Shaping an antibody interface against a PqqD family protein

The surface this antibody Fv covers on its target, a PqqD family protein, consists of two helices and the loop between them. Acidic side chains dot the patch, alongside exposed backbone and some hydrophobic surface.

Target sequence: MSLKVSRNPAVDLAPMKNESVLFQPETNKFCLLNATAAFLWNQLERPCTVTELAQKLCDHFDGVSLTEAIRDVEQTVNELLSTKCLTSSQI

Starting antibody: VH: QVQLVQSGAEVKKPGSSVKVSCKASGDVDKYLTISWVRQAPGQGLEWMGGILINYDLKNYAPKFQDTVTITADKSTNTVYMEMRSLRSEDTAVYYCASVEDTPNGNVVLGPWGQGTLVTVSS VL: QSALTQPASVSGSPGQSITISCTGTSSDVENLKYISWYQQHPGKAPKLMIFDVSKRPSGVSNRFSGSKSGNTASLTISGLQVEDEADYYCSSYIKKKKVHVFGGGTKLTVL

All structures and binding changes here are computed predictions, not measurements. Antibody residues carry H: or L: for the heavy or light chain and are numbered sequentially along each; target residues have no prefix.

At the start, H:Lys30, H:Tyr31 and H:Tyr55 gather around target Glu74, while L:Lys33, L:Lys95 and L:Lys98 meet the loop and its flanking helix ends. Each variant is built on and compared with the reference, the best design so far.

Q: What does H:Asn104→Thr + H:Val107→Thr do in CDR-H3?

A: Predicted binding is about the same. Either residue at H:104 only grazes Asp62 and Gly63, and neither residue at H:107 holds a contact with the target. The starting design remains the reference.

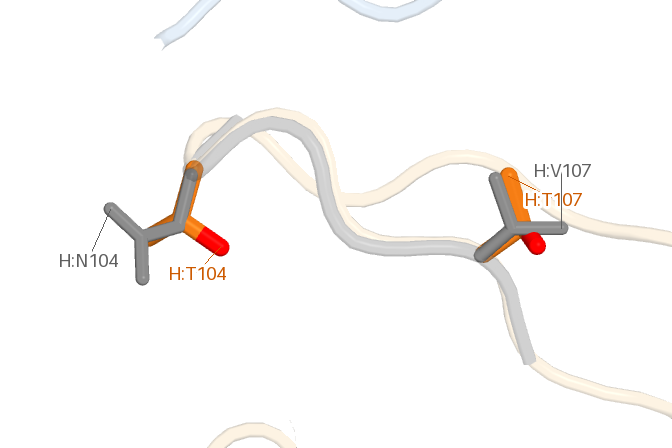
H:Asn104→Thr + H:Val107→Thr, with old side chains gray and new ones orange; target residues, blue in close-ups, are too distant to appear here. Only one of the repeated predictions is pictured each time, with dashes for its possible hydrogen bonds; the text counts only contacts that most of the models share.

Q: What about H:Asn104→Thr alone?

A: The modelled interface deteriorates, and the antibody cannot be placed reliably. Asparagine's faint contact with Asp62 and Gly63 does not explain why this substitution fares worse alone than in the pair.

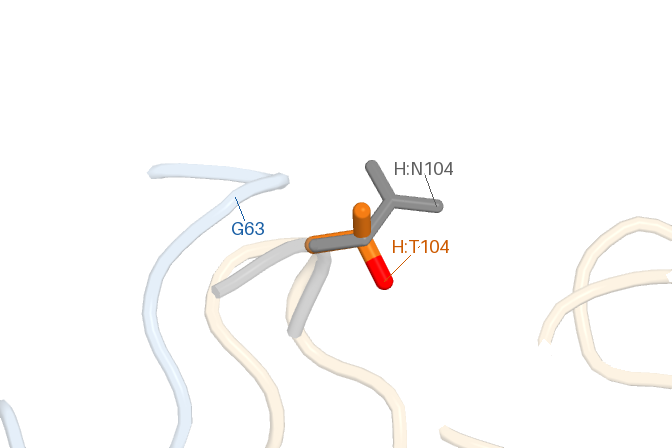
H:Asn104→Thr laid onto the reference pose, near target Gly63.

Q: How does H:Asn54→Ile + L:Ser54→Thr, in CDR-H2 and CDR-L2, fare?

A: Predicted binding is essentially unchanged, so the reference stays. Neither position engages the target consistently, before or after. The antibody adopts a different pose, however, so a similar result need not mean the same interface.

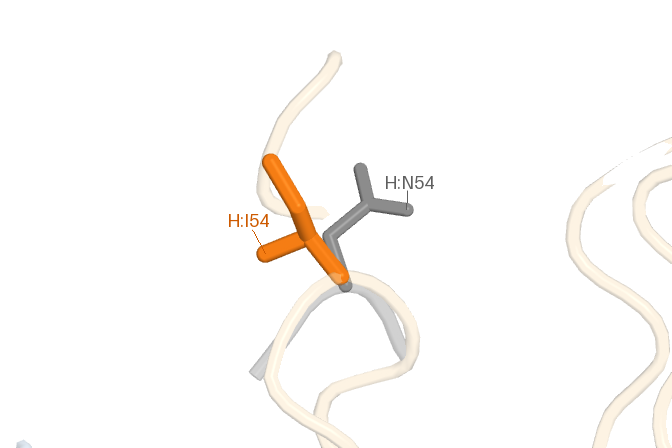
H:Asn54→Ile, with the old binder laid onto the new pose and no target residue near enough to draw.

Q: What follows from adding charges to CDR-H2 and CDR-H3 with H:Leu57→Glu + H:Gly105→Arg?

A: The variant is predicted to bind more weakly, and its pose is uncertain. In the reference, the leucine brushes Gln55 and Leu66, and the glycine skims Gly63, Val64 and Ser65. A carboxylate may suit the Leu66 neighbourhood poorly, or arginine may crowd the loop; the effects cannot be separated.

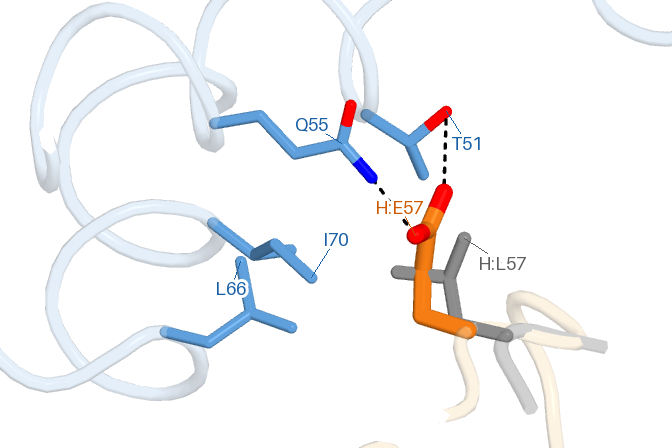
H:Leu57→Glu with target Thr51, Gln55, Leu66 and Ile70.

Q: What happens with H:Asp101→Ala in CDR-H3?

A: It is predicted to impair binding. The aspartate rests against Ser65 and Thr67 and hydrogen-bonds to both, including the Thr67 backbone. A carboxylate suits the start of a helix, where backbone NH groups lack partners. Alanine's side chain cannot accept such bonds, which may be why no dependable pose emerges.

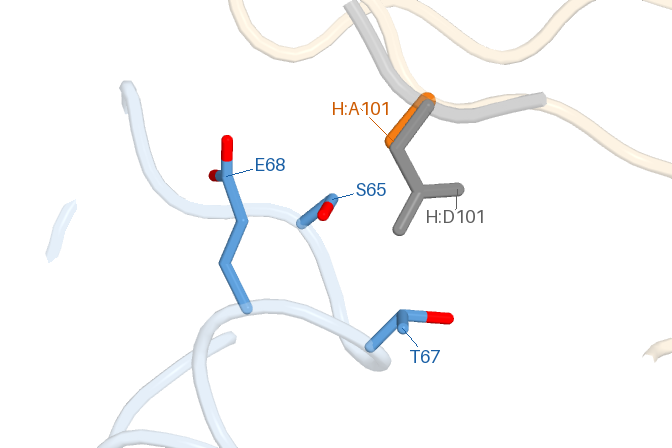
H:Asp101→Ala laid onto the reference pose, with target Ser65, Thr67 and Glu68.

Q: How does the design respond to H:Tyr31→Gln + L:Lys33→Ala, in CDR-H1 and CDR-L1?

A: The modelled interface deteriorates, leaving the placement unclear. The tyrosine lies against Thr67, Ile70 and Arg71 and hydrogen-bonds to Glu74, while the lysine forms a salt bridge with Asp62. An aromatic ring and a complementary charge disappear together, so either could be responsible.

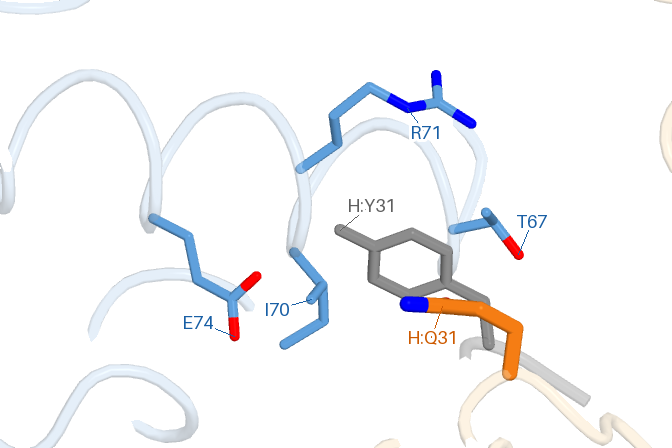
H:Tyr31→Gln with target Thr67, Ile70, Arg71 and Glu74.

Q: And H:Tyr31→Ala, with the light chain untouched?

A: This is predicted to weaken binding, with no trustworthy pose. A methyl group cannot span Thr67, Ile70 and Arg71 as the ring does, suggesting that this position matters in its own right.

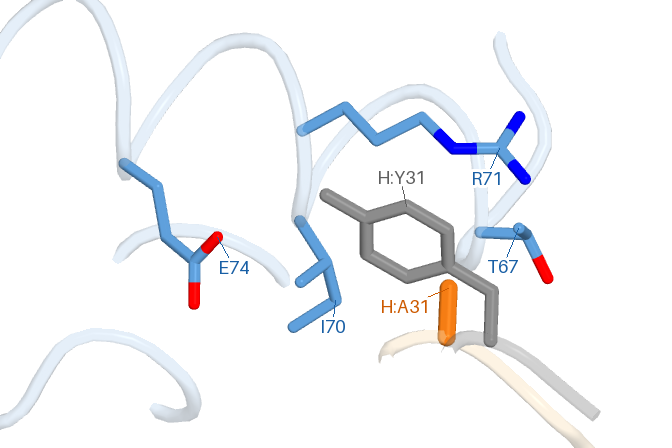
H:Tyr31→Ala beside target Thr67, Ile70, Arg71 and Glu74.

Q: Where does H:Tyr31→Thr lead?

A: The variant is predicted to bind more weakly, and its position is unresolved. Threonine keeps a hydroxyl, but its short, branched side chain probably cannot cover the helix face around Ile70 and Arg71. Tyrosine stays.

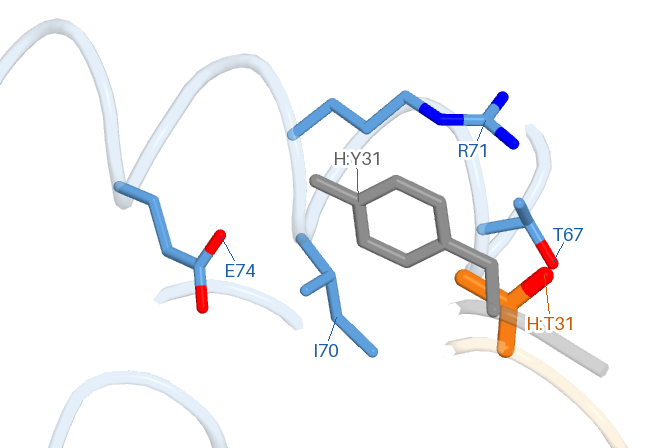
H:Tyr31→Thr shown with target Thr67, Ile70, Arg71 and Glu74.

Q: What is the effect of H:Pro103→Ile in CDR-H3?

A: Predicted binding holds level. Isoleucine, like proline, makes only glancing contact with Gly63 and Glu68, so the extra hydrophobic bulk appears to find no use. It is not carried forward.

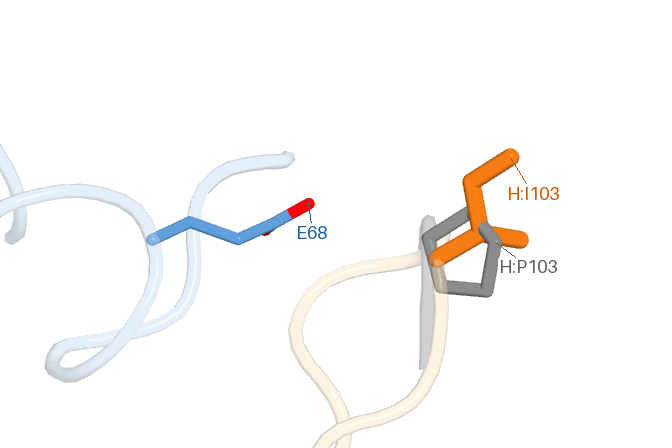
H:Pro103→Ile near target Glu68.

Q: What comes of changing both CDR3 loops with H:Gly105→Ser + L:Lys95→Ile?

A: The pair is predicted to impair binding and yields no reliable pose. The lysine hydrogen-bonds to the backbone of Cys58, Phe61, Asp62 and Val64, where a helix runs into the loop. An ammonium group suits such a cluster of carbonyls, and isoleucine has no equivalent. That loss is a plausible cause, though serine may also crowd the loop that the glycine skims.

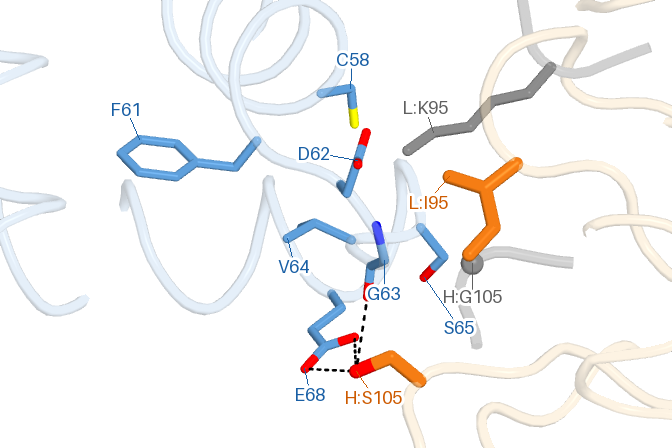
H:Gly105→Ser + L:Lys95→Ile with target Cys58, Phe61 through Ser65, and Glu68.

Q: How does H:Pro103→Gly + H:Asn104→Thr fare in CDR-H3?

A: The modelled interface improves greatly, and this variant becomes the reference. Both substituted positions still only graze the target; the changes appear in their neighbours. H:Gly105 gains a backbone-to-backbone hydrogen bond with Gly63. H:Asp101 loses its packing against Ser65 and a hydrogen bond to Thr67, and now lies against Glu68 despite their like charges.

Replacing rigid proline with flexible glycine may let CDR-H3 settle against the target loop, although this pair alone cannot assign the credit.

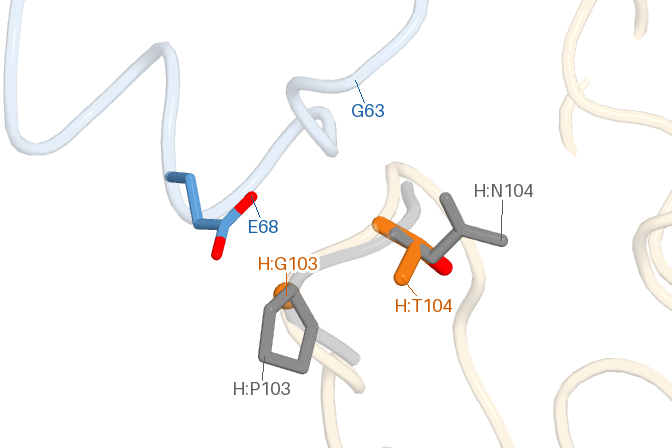
H:Pro103→Gly + H:Asn104→Thr with target Gly63 and Glu68.

Q: What does L:Tyr34→Arg do in CDR-L1?

A: It is predicted to strengthen binding and joins the reference. Arginine keeps tyrosine's hydrogen bond to the Asp62 backbone and adds a salt bridge to its side chain. Another positive charge beside this acid seems to outweigh the lost packing between L:Lys95 and Cys58.

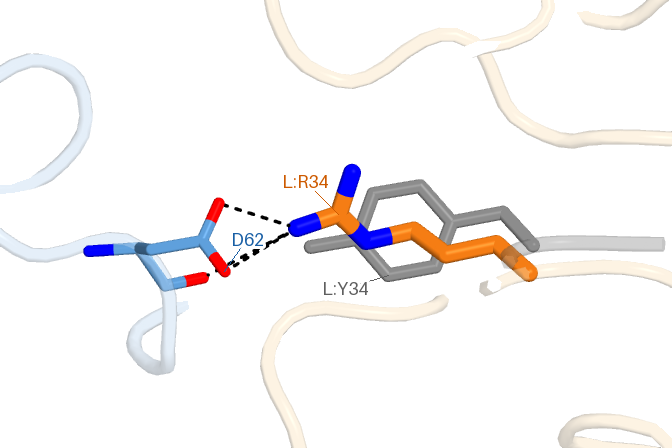
L:Tyr34→Arg with target Asp62.

Q: What happens with H:Thr104→Asn + L:Pro57→Ala, a CDR-H3 reversion plus a CDR-L2 substitution?

A: The modelled interface is about as good as before, and the reference stands. H:104 still brushes Asp62 and Gly63, while L:57 has no lasting contact either way. Threonine thus looks dispensable, pointing to H:Gly103 as the likelier source of the earlier gain, though the light-chain substitution clouds the comparison.

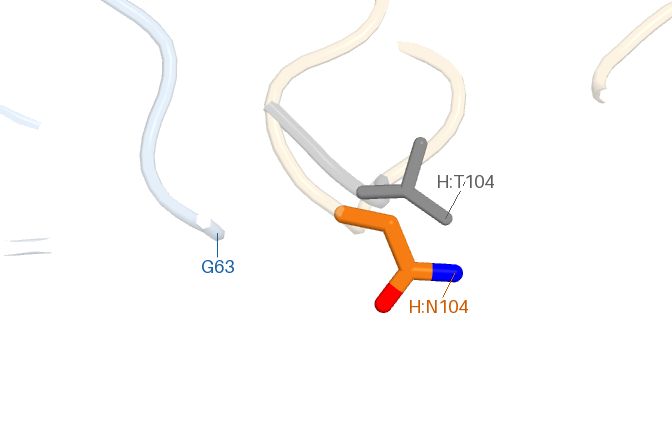
H:Thr104→Asn near target Gly63.

Q: How does a larger ring, H:Tyr31→Trp, behave in CDR-H1?

A: It is predicted to weaken binding. Tryptophan still lies against Thr67, Ile70 and Arg71 but makes no hydrogen bond to Glu74. The missing bond need not be the cause, since the bulkier ring may simply fit this helix face less well.

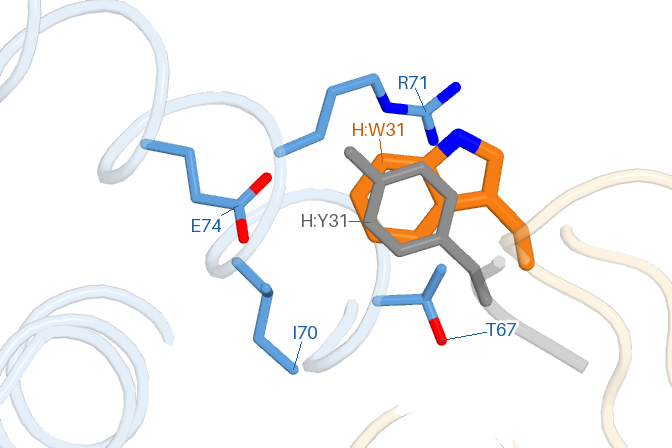
H:Tyr31→Trp with target Thr67, Ile70, Arg71 and Glu74.

Q: And H:Tyr31→Phe?

A: Predicted binding scarcely changes, and tyrosine is retained. Phenylalanine preserves the packing and also lacks the Glu74 bond, while H:Leu52 comes to rest against Thr67. Taken together, the substitutions here suggest that a ring of this size matters more than the hydroxyl.

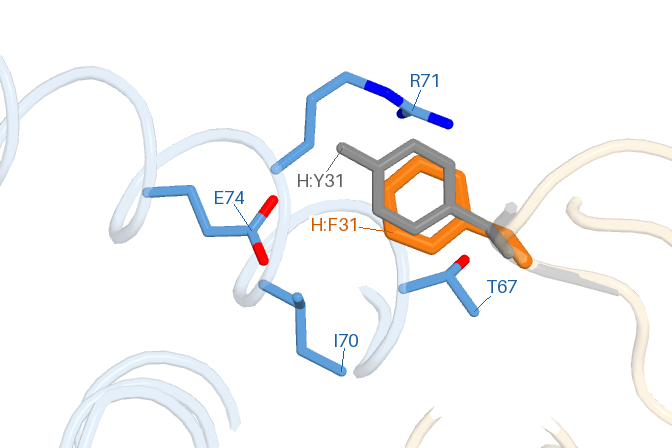
H:Tyr31→Phe beside target Thr67, Ile70, Arg71 and Glu74.

Q: What follows from H:Leu57→Ile in CDR-H2?

A: The variant is predicted to bind about equally well and is not adopted. Leucine in the current reference sits against Thr51, and isoleucine reaches Leu66 as well. An added contact does not necessarily make a better interface.

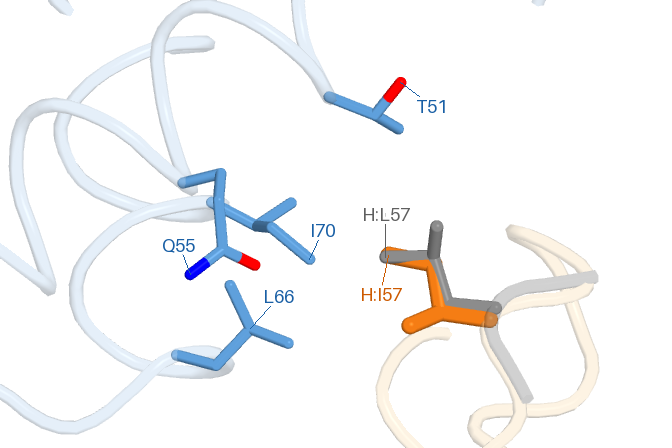
H:Leu57→Ile with target Thr51, Gln55, Leu66 and Ile70.

Q: What is the effect of H:Gly105→Phe in CDR-H3?

A: The modelled interface deteriorates sharply, and no convincing pose remains. Glycine's backbone bond to Gly63 requires a close approach, probably leaving little room for a side chain. The earlier arginine and serine variants fit this reading, though each carried a second substitution.

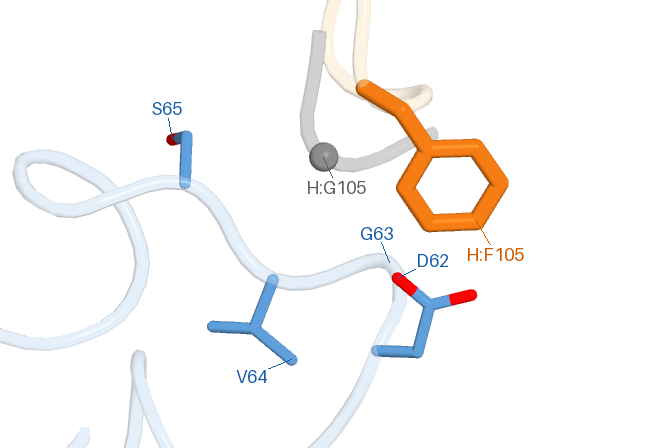
H:Gly105→Phe with target Asp62, Gly63, Val64 and Ser65.

Q: What does H:Leu52→Ile do in CDR-H2?

A: The variant is predicted to bind more tightly and becomes the reference. Leucine only skims Thr67 and Ile70, whereas isoleucine nestles against Leu66 and Thr67. H:Asp101 regains a hydrogen bond to Thr67, while H:Tyr31 loses its packing there. Branching nearer the backbone may fit the start of this helix better.

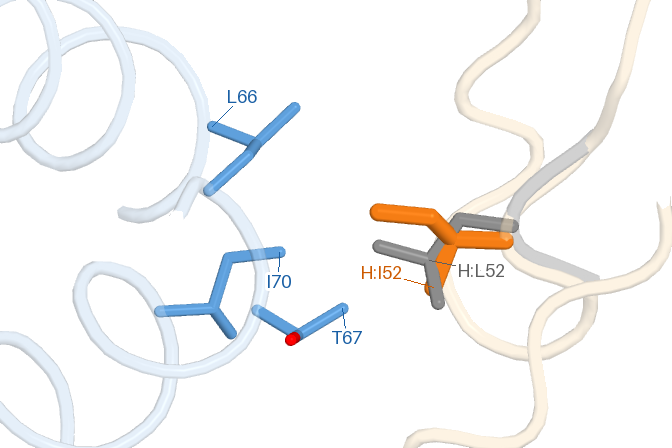
H:Leu52→Ile with target Leu66, Thr67 and Ile70.

The best design overall carries H:Leu52→Ile + H:Pro103→Gly + H:Asn104→Thr + L:Tyr34→Arg. Its interface is confidently modelled, and it is predicted to bind far more tightly than the starting antibody.

Final sequence: VH: QVQLVQSGAEVKKPGSSVKVSCKASGDVDKYLTISWVRQAPGQGLEWMGGIIINYDLKNYAPKFQDTVTITADKSTNTVYMEMRSLRSEDTAVYYCASVEDTGTGNVVLGPWGQGTLVTVSS VL: QSALTQPASVSGSPGQSITISCTGTSSDVENLKRISWYQQHPGKAPKLMIFDVSKRPSGVSNRFSGSKSGNTASLTISGLQVEDEADYYCSSYIKKKKVHVFGGGTKLTVL

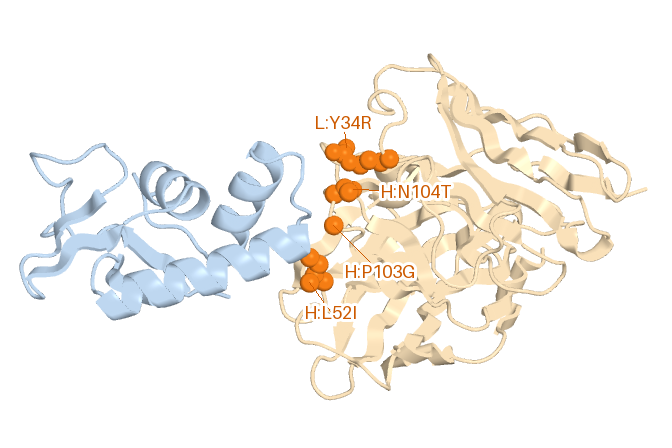
The whole final complex, with the target pale blue, the binder pale orange and side chains that differ from the start as orange spheres.

On this target's helices, the predictions favor closely fitted packing: tyrosine or phenylalanine at H:31 against Ile70 and Arg71, and isoleucine at H:52 against Leu66 and Thr67. Aspartate at H:101 supplies hydrogen bonds to Ser65 and Thr67. H:Tyr55 covers Thr51 and Ile70 and bonds to Glu74, though no variant tests it.

Around the acids and exposed carbonyls, they favor positive side chains, most clearly L:Arg34 at Asp62. L:Lys33 at Asp62 and L:Lys95 at the loop backbone are tested only in paired substitutions, and the salt bridges from H:Lys30 to Glu74 and L:Lys98 to Asp59 are untested.

Against the target loop, the predictions favor a CDR-H3 that can approach closely, with glycine at H:105 and probably at H:103. They argue against bulk at H:105, a small residue or tryptophan at H:31, and stripping the hydrogen-bonding group from H:101.